# Designing a minibinder for a Kurthia response regulator

The binder covered a patch of helix, strand and loop on a response regulator from Kurthia, possibly a single domain of that protein. The surface mixed aromatic and aliphatic side chains with polar and charged ones.

Target sequence: MRIVICDDNYSTINFVHNSLERLAKTSDWKVEFVLTTRKHTSVQQFLTLHRAEVYYISVDLENDEGFALAEEIRQRDPQAEIVLLSTSATTLATVDDTVVKSYQMLLQEQTAHFEKRLLEGFTALYNQKG

Starting binder, 82 residues: MSNENHIIVKIYKKPVNDKDKAIEVEYTPANGGEKTIESDFKKKDVDGLDDYRDKAIELLATKLGVDADEIDDDDFDFMTVN

Predicted structure:
Amino acid sequence: MRIVICDDNYSTINFVHNSLERLAKTSDWKVEFVLTTRKHTSVQQFLTLHRAEVYYISVDLENDEGFALAEEIRQRDPQAEIVLLSTSATTLATVDDTVVKSYQMLLQEQTAHFEKRLLEGFTALYNQKG
Amino acid sequence: MSNENHIIVKIYKKPVNDKDKAIEVEYTPANGGEKTIESDFKKKDVDGLDDYRDKAIELLATKLGVDADEIDDDDFDFMTVN
């Protein structure tokens, strides 16, 4: 299972990457972190030649670049799993789930809650595709 | 943030022995300077993105002859290979 992670906050990409990597090791799952980046443009370049199964995309990026990136992924791959990341539940509530699969995340001092949601969501995705 | 040094950190998750790559750092300077590729061939027991980032900074600082604090890791792209 190929994974892309994009958030301009280094702490977020580090946490998401490491949490998923630990889960995959303890579960004996085959995962590949094919791009982990702070730059939405790196994802756009990736999409010109490559695809992944799961994309973790921040919608807190400036100028709605996260939403635009999620739409570009969907346009190129109808079967891609797109998980939107935000510190704002209000922002996530504006997403049309029929276009983009997403779950709400709060990246504050509630780290254990965020990780629980992240790991539960990935487990469901892996079992569906795995 | 400022200008676009392009740094790709390739992570070789399963090196077989000391001759296999564990990490490779590709640096393309924004100012059209020479592209640099640096590798560590020793098997490392590294865990998590921080360890890969720190090793990449070390390799680049040594190659460029600068202090590690002068390496800007804002634009690092990380990729698992194999």

All structures and binding outcomes here were computed, and none was measured. Each design added mutations to the running best binder and was compared with it.

1. Mutating aspartate 47 to glutamate and aspartate 77 to leucine sharply lowered predicted affinity. In the binder's fourth strand, Asp77 had hydrogen-bonded to the target's Thr37 and Ser42 and formed a salt bridge with its Lys39. Leucine kept only the packing against target Leu35. Loop residue 47 lost its proximity to the like-charged target Glu21. The missing polar bonds seemed the likelier cause, though the mutations were not separated.

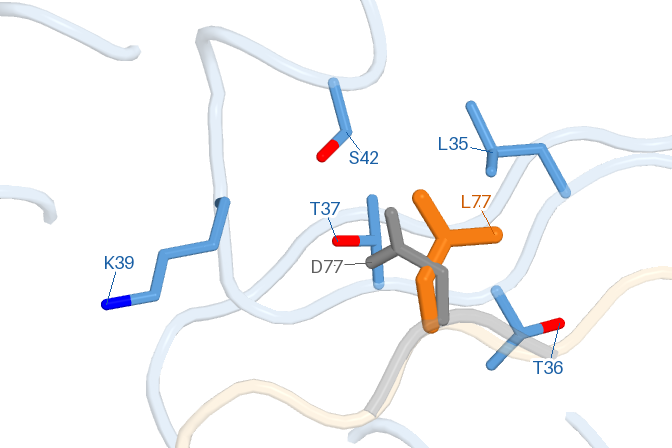
Aspartate 77 to leucine near target Leu35, Thr37, Lys39 and Ser42, with the old side chain gray, the new one orange and target residues blue. Only one of the repeated predictions is pictured each time, with dashes for its possible hydrogen bonds; the text counts only contacts that most of the models share.

2. With lysine 14 to isoleucine and tyrosine 52 to glutamate, modelled binding fell far below the starting design's. Loop residue Lys14 had made no lasting contact, and Tyr52, in the first helix, had only grazed the target's Glu21. The variant could not be placed reliably on the target, so charge repulsion or a disturbed binder fold remained guesses.

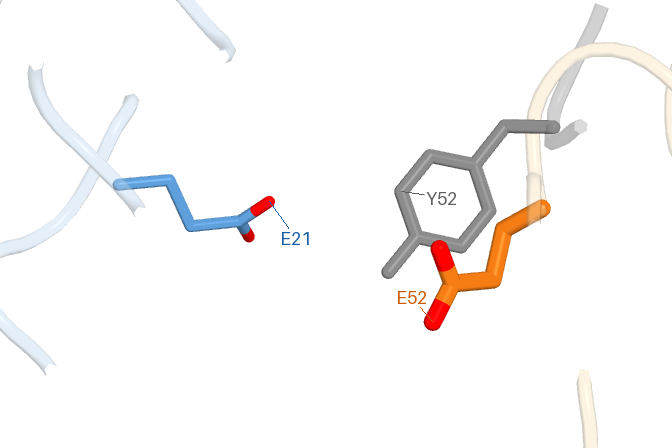
Tyrosine 52 to glutamate near target Glu21, with the variant laid onto the earlier design's pose.

3. Glycine 48 to alanine was a predicted loss for binding. This loop residue, just before the first helix, went from brushing the target's Asn18 and Glu21 to brushing its Asn14 and Asn18. Glycine allows backbone angles that alanine disfavors, which may have mattered here.

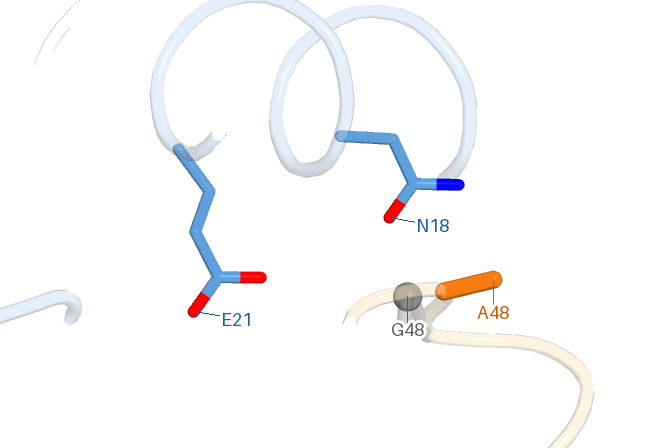
Glycine 48 to alanine near target Asn18 and Glu21.

4. Between the running best and a variant with lysine 42 to isoleucine and glutamate 70 to lysine, the better predicted binder was the variant. Neither position, in the third strand and a loop respectively, held a steady target contact before or after. Elsewhere, binder Asp47 gained packing on target Glu21, and binder Asp74 lost packing on target Arg38. These shifts did not explain the gain. Both mutations were carried forward.

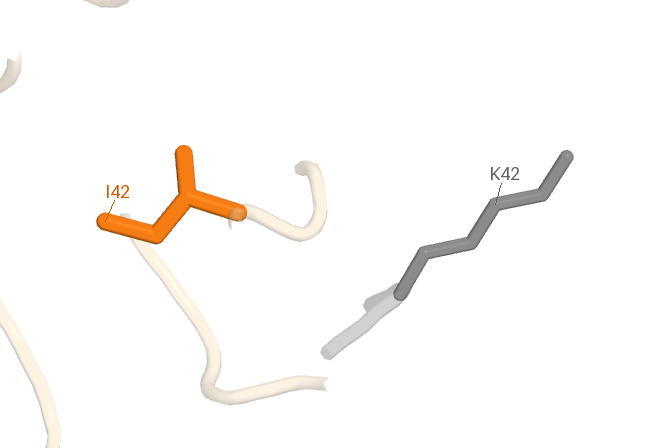
Lysine 42 to isoleucine, with the old binder laid onto the new pose and no target residue close enough to draw.

5. Aspartate 74 to tryptophan with phenylalanine 78 to glutamate brought a large predicted loss. Loop residue 74 exchanged its salt bridge with the target's Arg38 for a backbone hydrogen bond. Strand residue 78 kept its backbone pairing with target Thr36 and added hydrogen bonds there, but binder Leu49 stopped packing on target Tyr10 and Asn14. The extra bonds apparently could not offset losing the acid, the aromatic ring, or both.

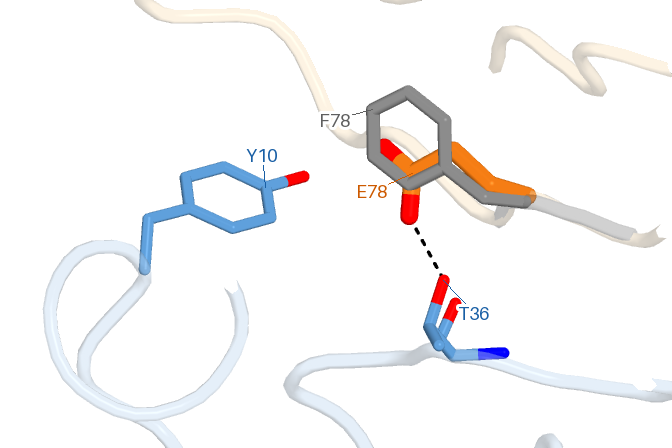
Phenylalanine 78 to glutamate near target Tyr10 and Thr36.

6. As a result of lysine 13 to asparagine and threonine 80 to leucine, computed affinity dropped steeply. The binder's loop lost its salt bridge from Lys13 to the target's Glu21, which a shorter, neutral asparagine could not supply. In the fourth strand, Leu80 kept the backbone pairing and packing with target Phe33 but lacked threonine's side-chain hydrogen bond. Either change could have been responsible.

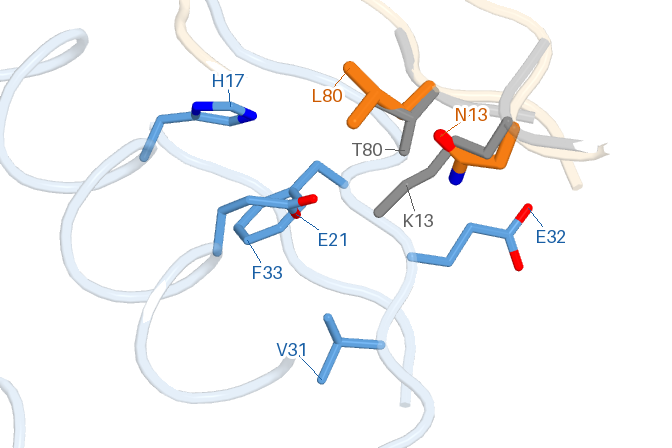
Threonine 80 to leucine and lysine 13 to asparagine near target His17, Glu21 and Phe33.

7. For aspartate 50 to tyrosine with arginine 53 to valine, modelled binding was weaker than the running best's. Both sat in the first helix. Asp50's hydrogen bonds to the target's Tyr10 and Asn14 gave way to packing alone, while Val53 still touched Tyr10. Binder Leu49 also lost contact with target Tyr10 and Thr36, suggesting that the helix sat less snugly.

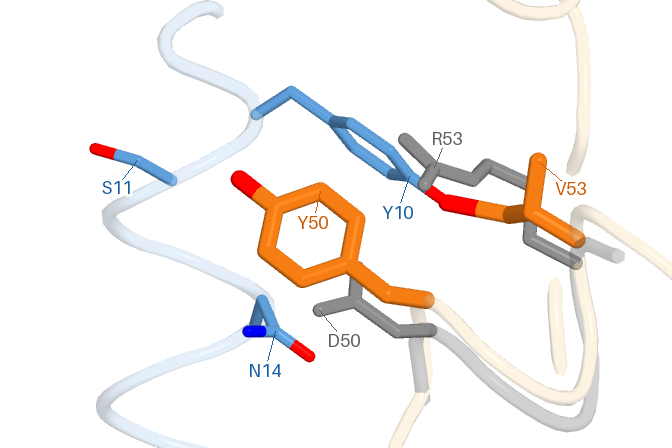
Aspartate 50 to tyrosine and arginine 53 to valine near target Tyr10, Ser11 and Asn14.

8. Lysine 13 to proline with methionine 79 to glutamate was a large loss for predicted binding. The salt bridge to the target's Glu21 disappeared again. Met79, in the fourth strand, had rested against target Val34, whereas glutamate only skimmed that hydrophobic stretch. Both changes looked unfavorable, though their shares were unknown.

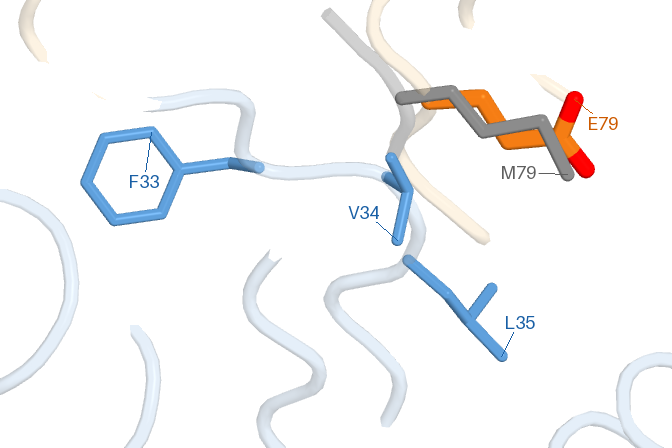
Methionine 79 to glutamate near target Phe33, Val34 and Leu35.

9. Against a variant with aspartate 47 to serine and leucine 49 to isoleucine, the running best was by far the better predicted binder. Ser47 gained a backbone hydrogen bond to the target's His17 but gave up a salt bridge with its Lys25. In the first helix, Leu49 had nestled among target Tyr10, Ile13, Asn14, His17 and Thr36. Isoleucine, which branches closer to the backbone, no longer reached Tyr10 or Ile13, so a poorer fit may have contributed.

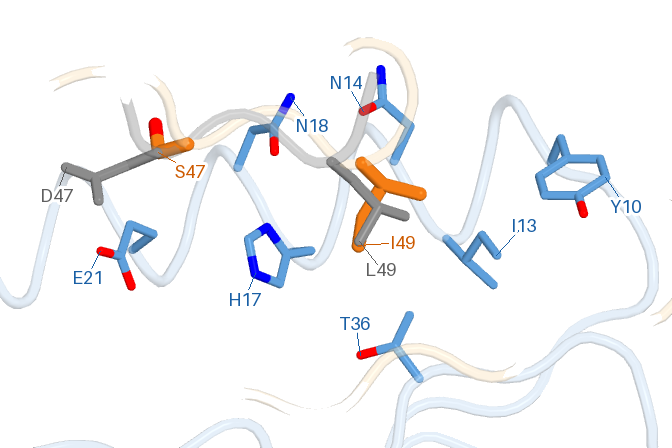
Leucine 49 to isoleucine and aspartate 47 to serine near target Tyr10, Ile13, His17 and Glu21.

10. Asparagine 5 to aspartate made no real difference to predicted complex formation. This loop position had no lasting target contact in either form, which probably let it tolerate the added charge. The mutation was not kept.

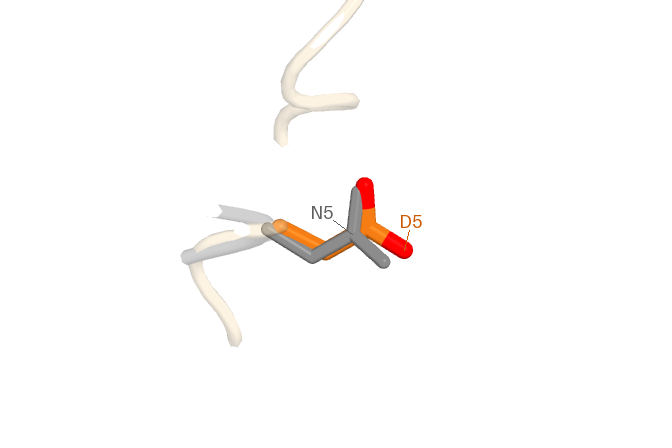
Asparagine 5 to aspartate, with no target residue close enough to draw.

11. As a result of phenylalanine 78 to tyrosine, predicted affinity increased. The strand residue kept its backbone pairing with the target's Thr36 and now also packed against it, while binder Asp74 regained packing on target Arg38. Tyrosine preserves the ring and adds a hydroxyl, which may have suited this partly polar spot, although no new hydrogen bond appeared there. This variant became the running best.

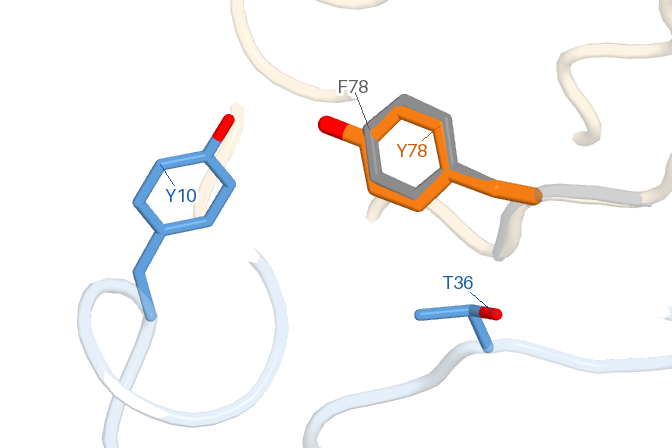
Phenylalanine 78 to tyrosine near target Tyr10 and Thr36.

12. With leucine 49 to phenylalanine, modelled binding was on par with the running best. The ring still packed against the target's Tyr10, Ile13, His17 and Thr36, so the site seemed to have room for a larger hydrophobic group. Binder Asp47 shifted from target Glu21 and Lys25 toward Asn18, suggesting that its salt bridge was dispensable. Leucine stayed.

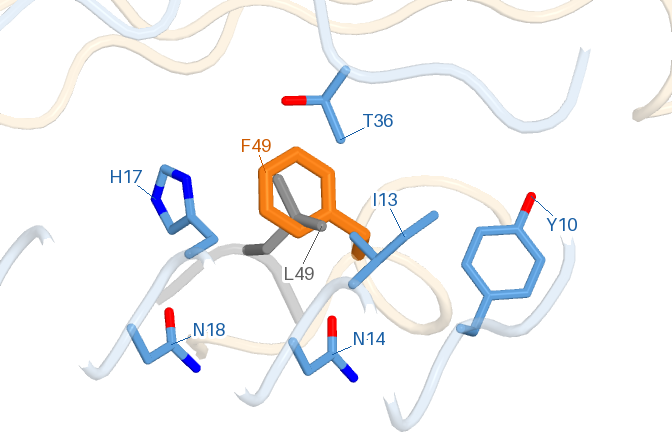
Leucine 49 to phenylalanine near target Tyr10, Ile13, His17 and Thr36.

13. Methionine 79 to leucine was predicted to be binding-neutral. Leucine lay against the target's Val34 as methionine had, consistent with one medium-sized hydrophobic side chain standing in for another. Methionine was retained.

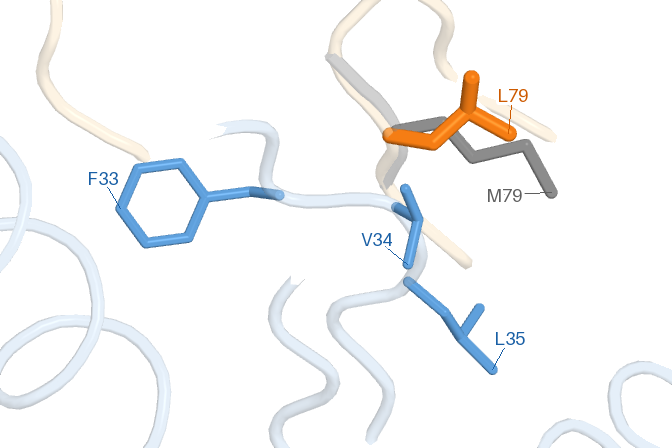
Methionine 79 to leucine near target Phe33, Val34 and Leu35.

14. Of the running best and the histidine 6 to leucine variant, neither was clearly the better predicted binder. Both side chains, in the first strand, only grazed the target's Lys39, probably too lightly to matter. The mutation was left behind.

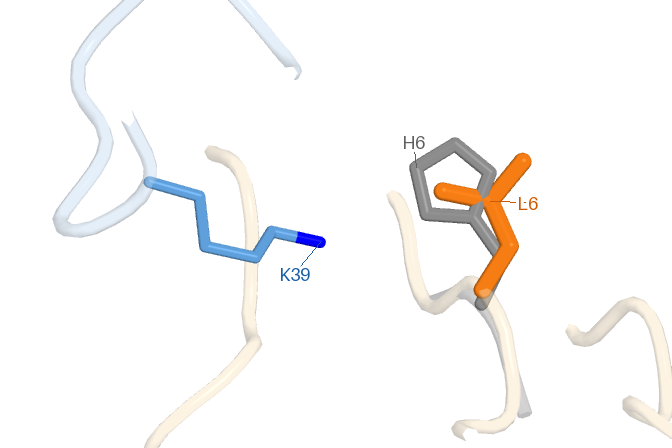
Histidine 6 to leucine near target Lys39.

15. Arginine 53 to leucine with methionine 79 to phenylalanine produced a large predicted loss. The two positions still packed on the target's Tyr10 and Val34, respectively. However, binder Leu49 lost its packing on target Tyr10 and Thr36, as it had in design 7, which also replaced Arg53. Arginine may have helped seat the helix, or the bulky ring at 79 may have displaced the binder.

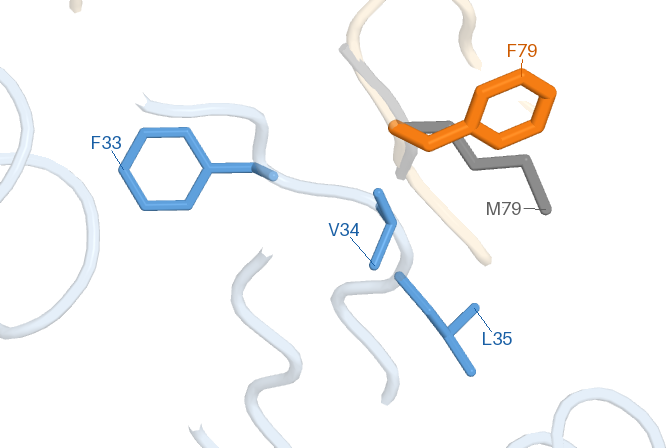
Methionine 79 to phenylalanine near target Phe33, Val34 and Leu35.

16. After mutation of threonine 80 to serine, computed affinity held. Serine packed on the target's Phe33 and kept the backbone pairing, but lost the side-chain hydrogen bond. That bond therefore seemed optional, pointing to Lys13's removal or leucine's bulk as the trouble in design 6. Threonine stayed.

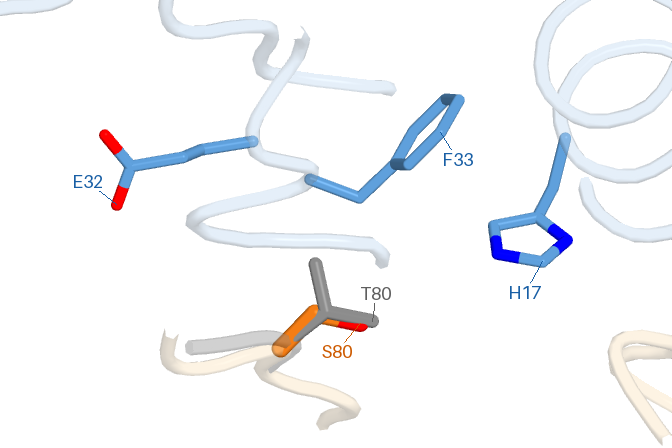
Threonine 80 to serine near target His17, Glu32 and Phe33.

17. For aspartate 45 to serine, modelled binding matched the running best. This loop residue only brushed the target's Lys25 either way, so its charge apparently contributed little. The mutation was not adopted.

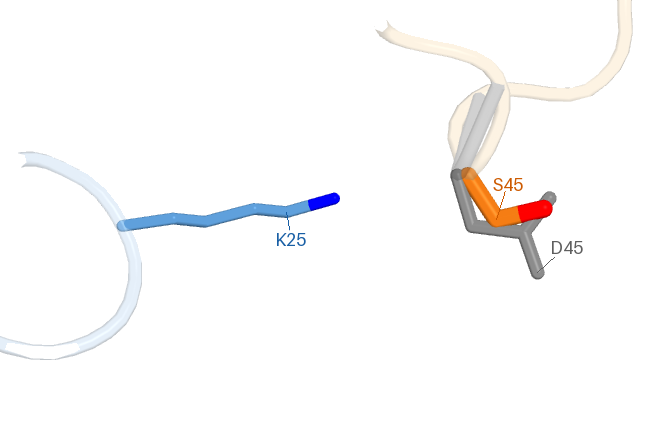
Aspartate 45 to serine near target Lys25.

18. Aspartate 77 to tyrosine was a predicted loss for binding. Tyrosine still hydrogen-bonded to the target's Ser42 but lost the contacts with its Leu35, Thr37 and Lys39. Binder Asp75 formed a salt bridge with Lys39 instead, as in design 1, without rescuing the result. This single mutation supported a preference for a small acid at 77.

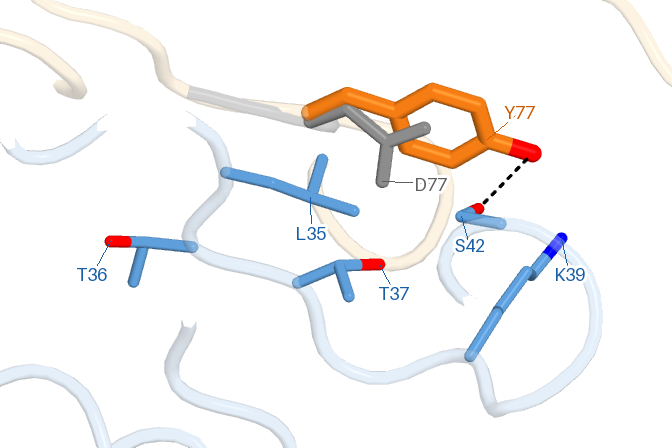
Aspartate 77 to tyrosine near target Leu35, Thr37, Lys39 and Ser42.

The best overall was design 11, which carried lysine 42 to isoleucine, glutamate 70 to lysine and phenylalanine 78 to tyrosine. Its interface was modelled with confidence, and its predicted binding was far better than the starting design's.

Final binder: MSNENHIIVKIYKKPVNDKDKAIEVEYTPANGGEKTIESDFIKKDVDGLDDYRDKAIELLATKLGVDADKIDDDDFDYMTVN

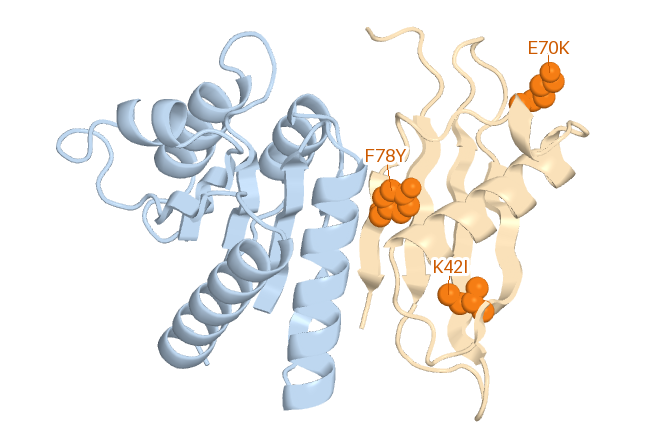
The final complex, with the target pale blue, the binder pale orange and side chains that differ from the start as orange spheres.

For this target, the predictions favored a binder strand paired backbone to backbone with the target's Phe33 and Thr36. Along that strand, they favored aspartate at 77 for target Thr37, Lys39 and Ser42, tyrosine at 78 against Thr36, methionine or leucine at 79 against Val34, and threonine or serine at 80. On the binder's helix, they favored leucine or phenylalanine at 49, among target Tyr10, Ile13 and His17, with glycine just before it.

More tentatively, since these were only changed in pairs, they favored keeping binder Lys13 opposite target Glu21, Asp74 opposite Arg38, and Asp50 and Arg53 beside Tyr10, along with Ile42 and Lys70 away from the interface. They argued against alanine at 48 and bulky neutral residues at 77. Glutamate at 52, 78 or 79, isoleucine at 49 and phenylalanine at 79 were also suspect, though each appeared only alongside another mutation.